# A nanobody against a Digenea MD-2-related lipid-recognition protein

The starting nanobody sat against its target, an MD-2-related lipid-recognition domain-containing protein from Digenea, using framework residues as well as all three CDRs. The structures were computed, and every binding outcome was inferred from them rather than measured.

Target sequence: MLLPFVILTSLLSISLGQWMNPLYMDCGSKTGKVNSLEVVPCEGPSCTLHRGKNSTIKLGFQSNVFVQAGSVAVHGVIAHVPVPFSLDNSHICDFLTPSCPIQPNQLYMYTFSLLVHSSYPPIRLDIRWELRDDSGSDIACVQFPAQIHD

Starting nanobody: QVQLVESGGGLVQAGGSLRLSCAASESISRFYLMGWFRQAPGPEREFVATIIIGSGKTYYRNSVKGRFTISRDNAKNTVYLQMNNMKPEDTAVYYCAAFEDPNADGPELVAYWGQGTQVTVSS

The two are predicted to dock like this:
């Protein structure tokens, strides 16, 4: 029986899973592409978002076009209906490494900590996170499953 | 098939009140959560208010807190939204939604939507 190995592997996964990537899909990147997504905390393929606590997204991407500023949009997708999350700051450039302006075909990392507002209902949903170029087209679009709990 | 029918929409002057009703074709006790969403002129539908059917616990969008009250009547299979001190920015089509709490086996949320009722707030 590999019980000690399975337990140790599970514990190591849980301990190291503070930076687990969720299962995600590209939801329509047009003027760029997604390279990576990390969400913290996330304890499996579907992330639990705790009301009143921060969830951090790290989104690695490239753009096919020059982007001076761009913008960010976030939605909760409920039974195929997108419902916007309000961001206090939707400027890509305030959360980007390396800094703006975004040059074509270079790797960038967008990092943002979202406070999960206590007014959000306790439901399962998909989170759709969009980085948009100066024309409003999606440089990167990711969608991943999540649930909102206390 | 679950049907949700909204009523009570209409034209109201700023500062006025309206009460929306959402009648379900089945007992609402089968649902985990029910609520109201709205779509202003434009593409996006936003959260307004929800109620957990079992406990009666309520959740509100910050911009409506203190002005709107969600409630339920299990005997009538109906959820209500009392909207007081209405503002022009409350103008929207209001949709009722009901949510089952399916087991954890799938990523999809089981939700039912009504067809909406228009609310217009004039200044």
């Amino acid at each position: 029986m590999l019980l000690p190995f399975v337990i140790l592997t599970s514990l190591l996964s849980i301990s190291l899973g503070q930076w687990m990537n969720p299962l995600y899909m590209d939801c329509g990147s047009k003027t760029g592409k997604v390279n990576s997504l990390e969400v913290v905390p996330c304890e499996g393929p579907s992330c639990t978002l705790h009301r009143g606590k921060n969830s951090t997204i790290k989104l690695g991407f490239q753009s096919n076009v020059f982007v001076q500023a761009g913008s960010v949009a976030v939605h909760g997708v409920i039974a195929h209906v997108p419902v916007p999350f309000s961001l206090d700051n939707s400027h890509i450039c305030d959360f980007l490494t390396p800094s703006c302006p975004i040059q074509p075909n270079q790797l960038y990392m967008y990092t943002f900590s979202l406070l999960v507002h206590s007014s959000y209902p306790p439901i399962r949903l998909d989170i759709r996170w969009e980085l948009r170029d100066d024309s409003g087209s999606d440089i990167a679009c990711v969608q991943f499953p999540a649930q909102i709990h206390d | 098939q679950v049907q949700l029918v909204e009523s009570g929409g209409g034209l109201v002057q700023a500062g006025g009140s309206l009460r929306l009703s959402c009648a379900a074709s089945e007992s609402i006790s089968r649902f985990y959560l029910m609520g109201w969403f709205r779509q202003a002129p434009g593409p996006e539908r936003e959260f307004v208010a929800t109620i957990i059917i079992g406990s009666g616990k309520t959740y509100y969008r910050n911009s409506v807190k203190g002005r709107f009250t969600i409630s339920r009547d299990n005997a009538k299979n109906t959820v209500y939204l009392q909207m007081n001190n209405m503002k022009p920015e409350d103008t929207a089509v209001y949709y009722c939604a009901a949510f089952e709490d399916p087991n954890a086996d799938g990523p999809e949320l089981v939700a039912y939507w009504g067809q909406g009722t228009q609310v217009t707030v004039s200044s």

Numbering is sequential along each chain, not by an antibody scheme. The binder's Phe37, Arg45, Phe99, Leu109 and Trp113 covered a hydrophobic strand surface formed by the target's Ile78, Val81 and Val83, while binder Glu44 hydrogen-bonded to target His75. The binder's Tyr32, Phe47, Thr50 and Tyr59 met the target loop running from Ser119 to Pro122, which had Arg51 on one side and continued into Ile123 and Arg124. Mutations below are always in the nanobody.

## CDR3 and the proline loop

The first step was Phe99→Trp, at a CDR3 residue that rested on the target's Ile78. The predicted interaction with the target suffered. The variant had no reliable pose, so its contacts offered no explanation; perhaps these surroundings could not accommodate the larger ring.

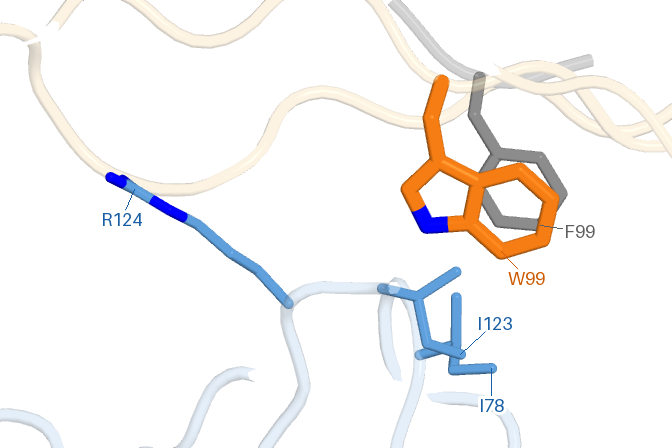
Phe99→Trp near target Ile78, Ile123 and Arg124, with the old side chain gray, the new one orange and target residues blue. The close-ups each come from a single predicted structure, whose polar contacts are dashed; the discussion ignores those that don't recur across predictions.

Consider next Lys57→Asn/Tyr59→Ile/Phe99→Met/Leu109→Asn. Lys57 lay near the like-charged target Arg51, Tyr59 packed against Arg51 and Pro122, Phe99 against Ile78, and Leu109 against Ile78 and Arg124. Predicted binding worsened, and no dependable placement emerged. Any relief of charge repulsion may have been outweighed by the loss of aromatic and hydrophobic surface.

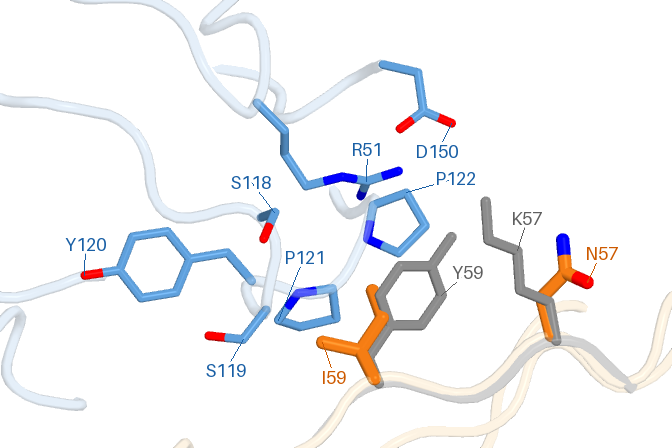
Tyr59→Ile and Lys57→Asn, overlaid on the earlier pose, near target Arg51, Pro122 and Asp150.

Tyr59→Asn/Pro102→Arg/Gly106→Lys/Glu108→Arg changed the same tyrosine and three residues near target Arg124: Pro102 and Glu108 grazed it, and the Gly106 backbone hydrogen-bonded to it. The computed effect was weaker binding, with an uncertain pose. Crowding positive charges around an arginine was one plausible cause, and removing the ring at 59 another.

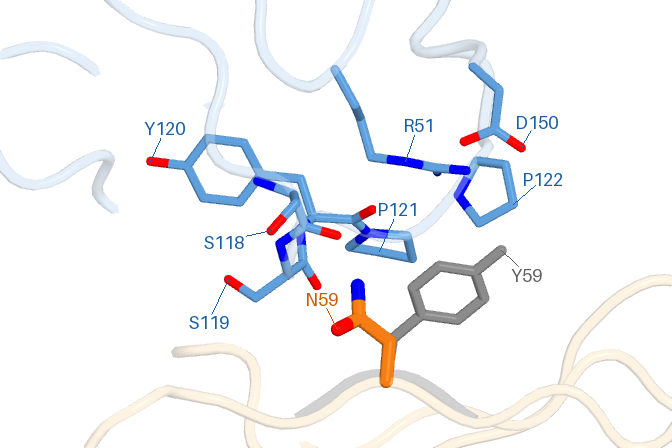
Tyr59→Asn, overlaid on the earlier pose, near target Arg51, Pro121 and Pro122.

Leu33→Thr/Ile52→Val/Ala104→Ser/Val110→Phe altered more peripheral residues. Leu33 brushed the target's Pro121 to Ile123, Ile52 brushed Pro122, Ala104 brushed Arg124, and Val110 had no consistent partner. The set was predicted to favor complex formation and became the current lead.

Phe110 now lay against Arg124 and Val52 against Pro122, while Thr33 touched only lightly and Ser104 made no lasting contact. Elsewhere, binder Pro102 reached Pro122 and Ile123, Trp113 hydrogen-bonded to the Ile78 backbone, and Leu109 left Ile78. Smaller side chains may have let the proline loop settle in, and aromatic rings pack well against arginine, but no single mutation could be credited.

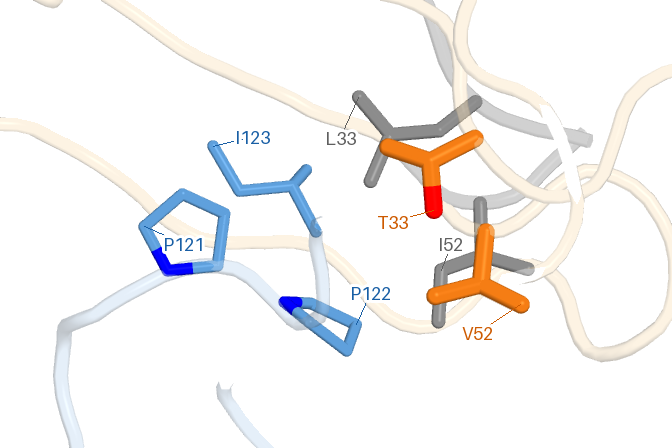
Leu33→Thr and Ile52→Val beside target Pro121, Pro122 and Ile123.

In the lead, Tyr32 packed on target Pro122, Thr50 on Pro121 and Phe110 on Arg124, while Tyr59 covered Arg51 and both prolines and hydrogen-bonded to Arg51. Tyr32→Thr/Thr50→Met/Tyr59→Gln/Phe110→Trp replaced them all. The modelled interaction suffered badly, leaving no credible pose. Proline rings sit well on aromatic faces, so losing the tyrosines may have mattered.

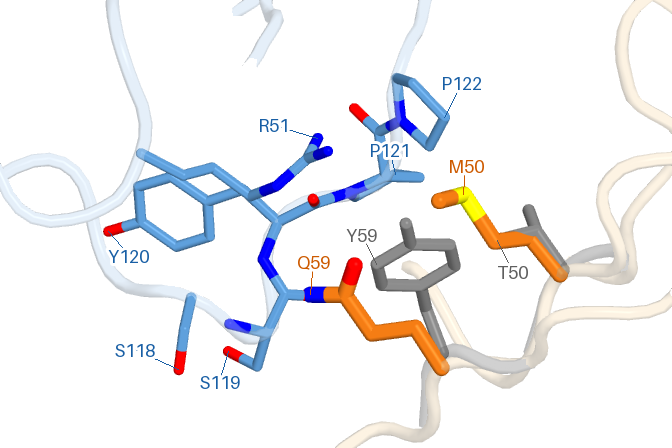
Tyr59→Gln and Thr50→Met, overlaid on the earlier pose, near target Arg51, Pro121 and Pro122.

Take Thr33→Met/Val52→Ile/Tyr59→Arg/Phe99→Pro. Thr33 skimmed target Pro122 and Ile123, Val52 met Pro122, Tyr59 spanned Arg51 and the prolines, and Phe99 bridged Ile78 and Ile123. Predicted binding fell sharply, and the binder could not be placed with confidence. Arg59 would probably have repelled Arg51, and Pro99 could have distorted the base of CDR3.

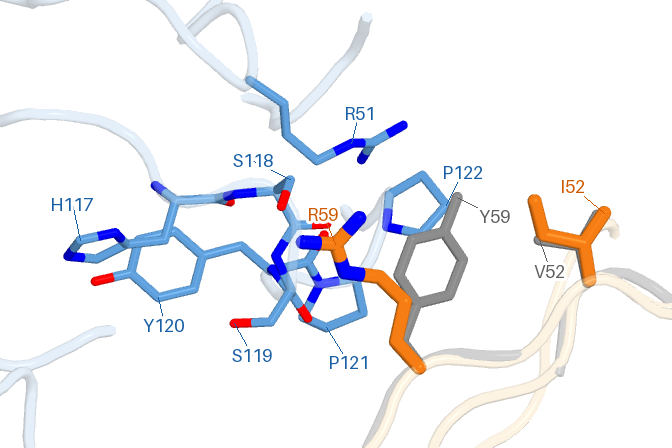
Tyr59→Arg and Val52→Ile, overlaid on the earlier pose, near target Arg51, Pro121 and Pro122.

## CDR3 around Ile123 and Arg124

Pro102→Glu replaced a residue packed against the target's Pro122, Ile123 and Arg124. What it did to predicted binding was weaken it. The pose shifted, and Glu102 only grazed Arg124. The opposite charge apparently did not make up for proline's packing or its restraint on the loop.

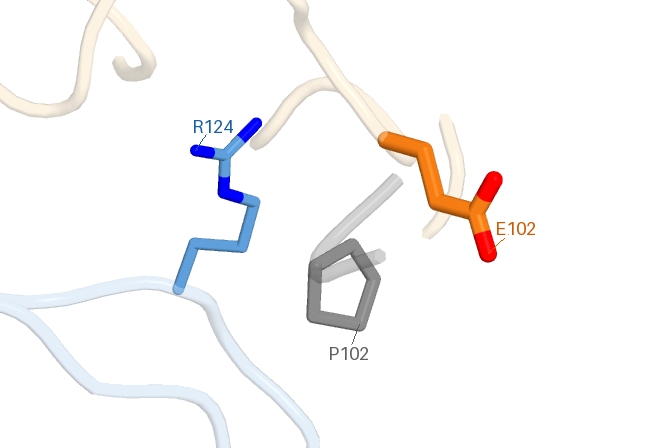
Pro102→Glu near target Arg124, with the old binder laid onto the new pose.

Phe99→Trp then came up again, with Phe99 now contacting both Ile78 and Ile123 of the target. Here it was predicted to favor the complex, and it joined the lead. Trp99 kept those contacts, added packing on Arg124 and hydrogen-bonded to its backbone, something phenylalanine's ring cannot do. Binder Pro102 lost its packing on the target.

The same mutation had hurt the starting design, so its value depended on the intervening changes at 33, 52, 104 and 110. The smaller Thr33, also near Ile123, may have made room, though no variant isolated that.

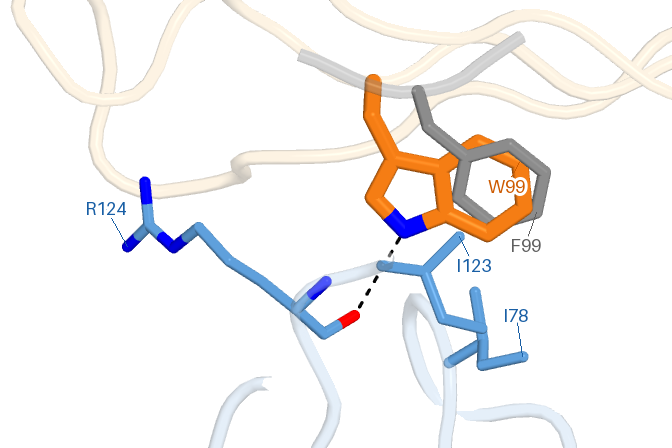
Phe99→Trp against target Ile78, Ile123 and Arg124.

Asn103→Asp changed a CDR3 residue with no persistent target contact. The computed interaction suffered greatly. Asp103 found no partner either, but Trp99 lost its packing on target Arg124 and Phe110 its packing on Leu125, while Pro102 regained Arg124. Direct contacts did not explain so large an effect; extra charge may have reshaped an already acidic loop.

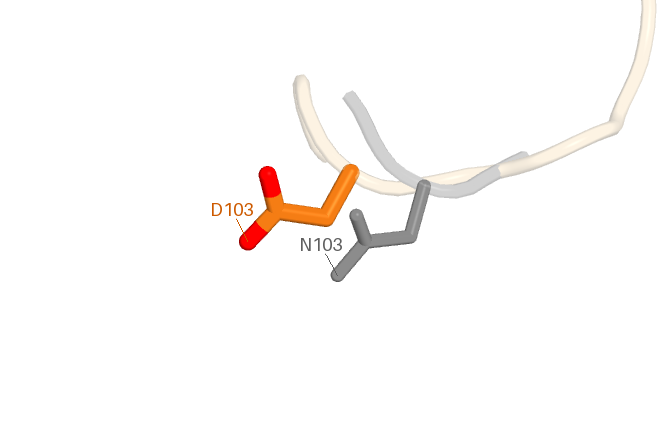
Asn103→Asp, with no target residue close enough to be drawn.

## The central contacts and their rim

Consider Tyr32→Arg/Tyr59→Met/Trp99→Tyr/Leu109→Met. Tyr32 by now only skimmed target Pro122, and Leu109 target His80, whereas Tyr59 held Arg51 and the prolines and Trp99 spanned Ile78, Ile123 and Arg124. Predicted binding was far worse, with no trustworthy pose. Replacing both central aromatic residues was a likely cause.

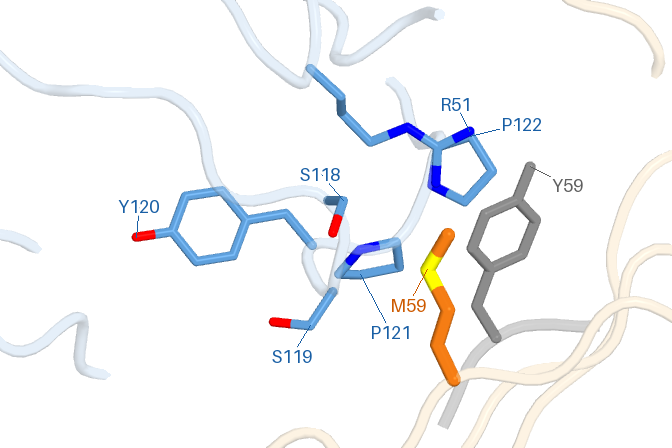
Tyr59→Met near target Arg51, Pro121 and Pro122.

Thr33→Ile/Thr50→Asn/Trp99→Ser/Ala111→Ile changed the tryptophan again. It also replaced Thr33, now hydrogen-bonded to the target's Pro122 backbone and packed on Ile123; Thr50, on Pro121; and Ala111, which brushed Ile78 and Ala79. The modelled effect was much weaker binding and an unresolved pose. Serine could hardly fill the tryptophan's space, and isoleucine lacks threonine's hydroxyl.

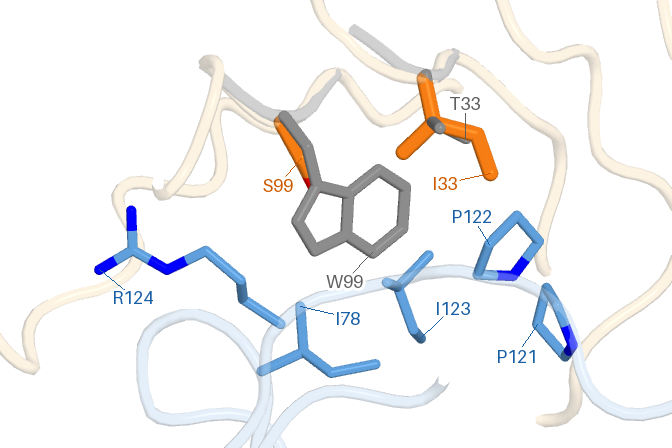
Trp99→Ser and Thr33→Ile, overlaid on the earlier pose, near target Ile78, Pro122, Ile123 and Arg124.

Next came Thr50→Val/Val52→Ile/Phe110→Tyr/Ala111→Val. Thr50 rested on target Pro121 and Phe110 on Arg124 and Leu125; Val52 lightly touched Pro122, and Ala111 Ile78 and Ala79. These mutations were predicted to disfavor complex formation strongly.

Val50 and Ile52 preserved the old contacts, Val111 packed on Ile78 and Ala79, and target Asp150 gained a salt bridge with Lys57 and a hydrogen bond with Tyr59. However, Tyr110 made no stable contact and Tyr59 left Pro121. The lost aromatic packing seemingly outweighed the gains at the rim.

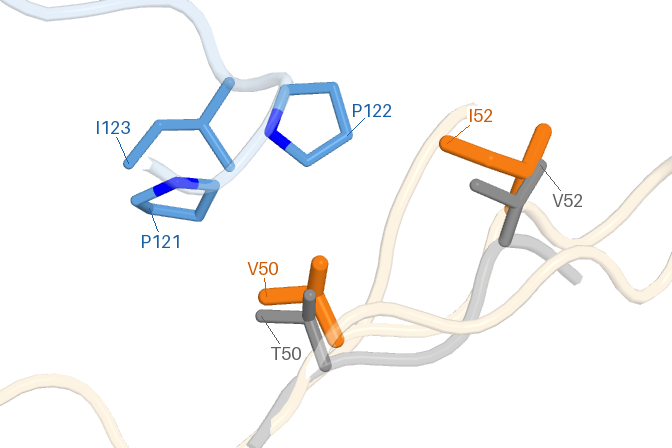
Thr50→Val and Val52→Ile beside target Pro121, Pro122 and Ile123.

Thr33→Ile/Trp99→Tyr/Leu109→Lys/Phe110→Pro replaced the residues holding the target's Pro122 to Leu125 stretch, along with Leu109 at the edge of His80. The predicted interaction suffered severely, and no convincing pose remained. The backbone hydrogen bonds made by Thr33 and Trp99 were probably at risk, as was the cover over Arg124.

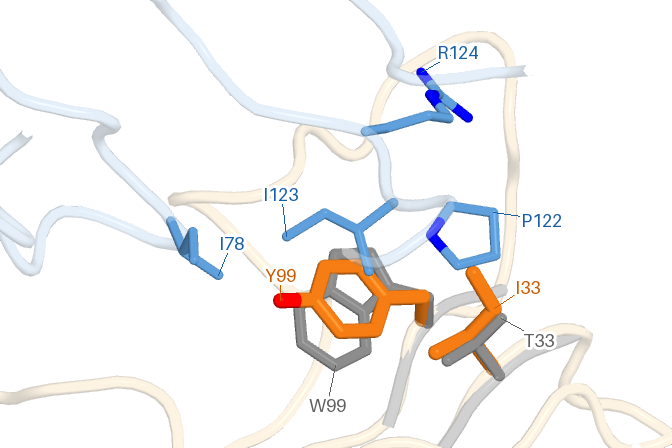
Trp99→Tyr and Thr33→Ile, overlaid on the earlier pose, near target Ile78, Pro122, Ile123 and Arg124.

## CDR2 between Arg51 and the prolines

Take Tyr59→Phe, which removed only the hydroxyl from a residue that hydrogen-bonded to target Arg51 and packed on Arg51, Pro121 and Pro122. Predicted binding improved, and this became the current lead. Phe59 lost the hydrogen bond, kept the packing and also reached Ser119. The ring may have seated better without a polar tip.

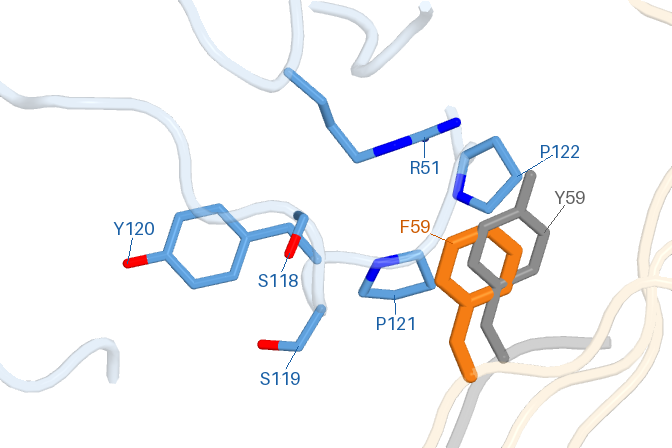
Tyr59→Phe among target Arg51, Ser119, Pro121 and Pro122.

Phe59→Ser then removed the ring lying on the target's Arg51, Ser119, Pro121 and Pro122. Its computed effect was to weaken binding. Ser59 hydrogen-bonded to Arg51 but lost all that packing, while binder Leu109 picked up Ala79. Together with the previous step, this suggested that the ring mattered more than the hydrogen bond.

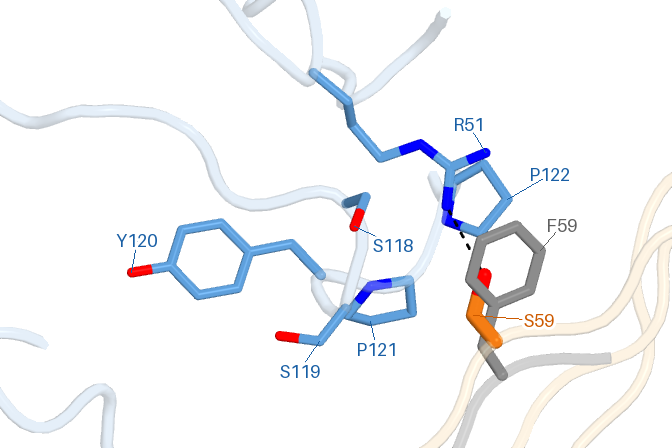
Phe59→Ser near target Arg51, Ser119, Pro121 and Pro122.

## What the target wants

The best design carried Leu33→Thr/Ile52→Val/Tyr59→Phe/Phe99→Trp/Ala104→Ser/Val110→Phe. It had a confidently modelled interface and was predicted to bind far better than the start.

Final nanobody: QVQLVESGGGLVQAGGSLRLSCAASESISRFYTMGWFRQAPGPEREFVATIVIGSGKTFYRNSVKGRFTISRDNAKNTVYLQMNNMKPEDTAVYYCAAWEDPNSDGPELFAYWGQGTQVTVSS

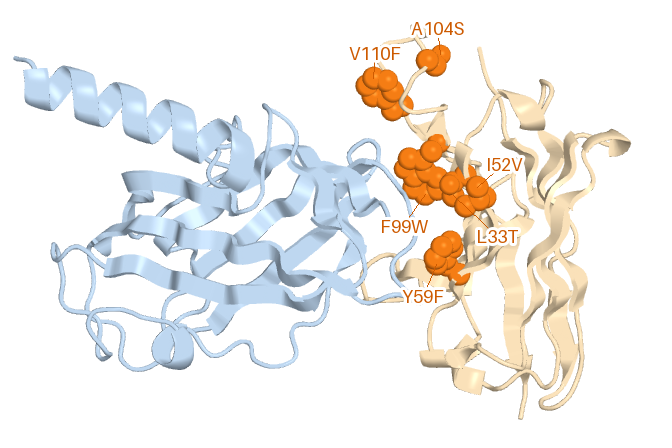
The final complex, with the target pale blue, the binder pale orange and side chains that differ from the start as orange spheres.

The predictions favored aromatic packing along the target's Pro121 to Arg124 stretch: Phe at binder position 59 across Arg51 and the prolines, Phe at 110 on Arg124, and Trp at 99 bridging Ile78 and Ile123 while hydrogen-bonding to the Arg124 backbone. That tryptophan helped only once Thr33, Val52, Ser104 and Phe110 were present. Compact residues at 33, 50 and 52 suited the proline loop, with Thr33 also bonding to its backbone. The framework's Phe37, Glu44, Arg45, Phe47 and Trp113 supported the interface but were never varied.

The predictions argued against trading the rings at 59 or 99 for non-aromatic side chains, and against acidic residues at 102 or 103, even though 103 made no steady contact. Added positive charge near target Arg51 or Arg124 also fared poorly, although it was only tried alongside other mutations.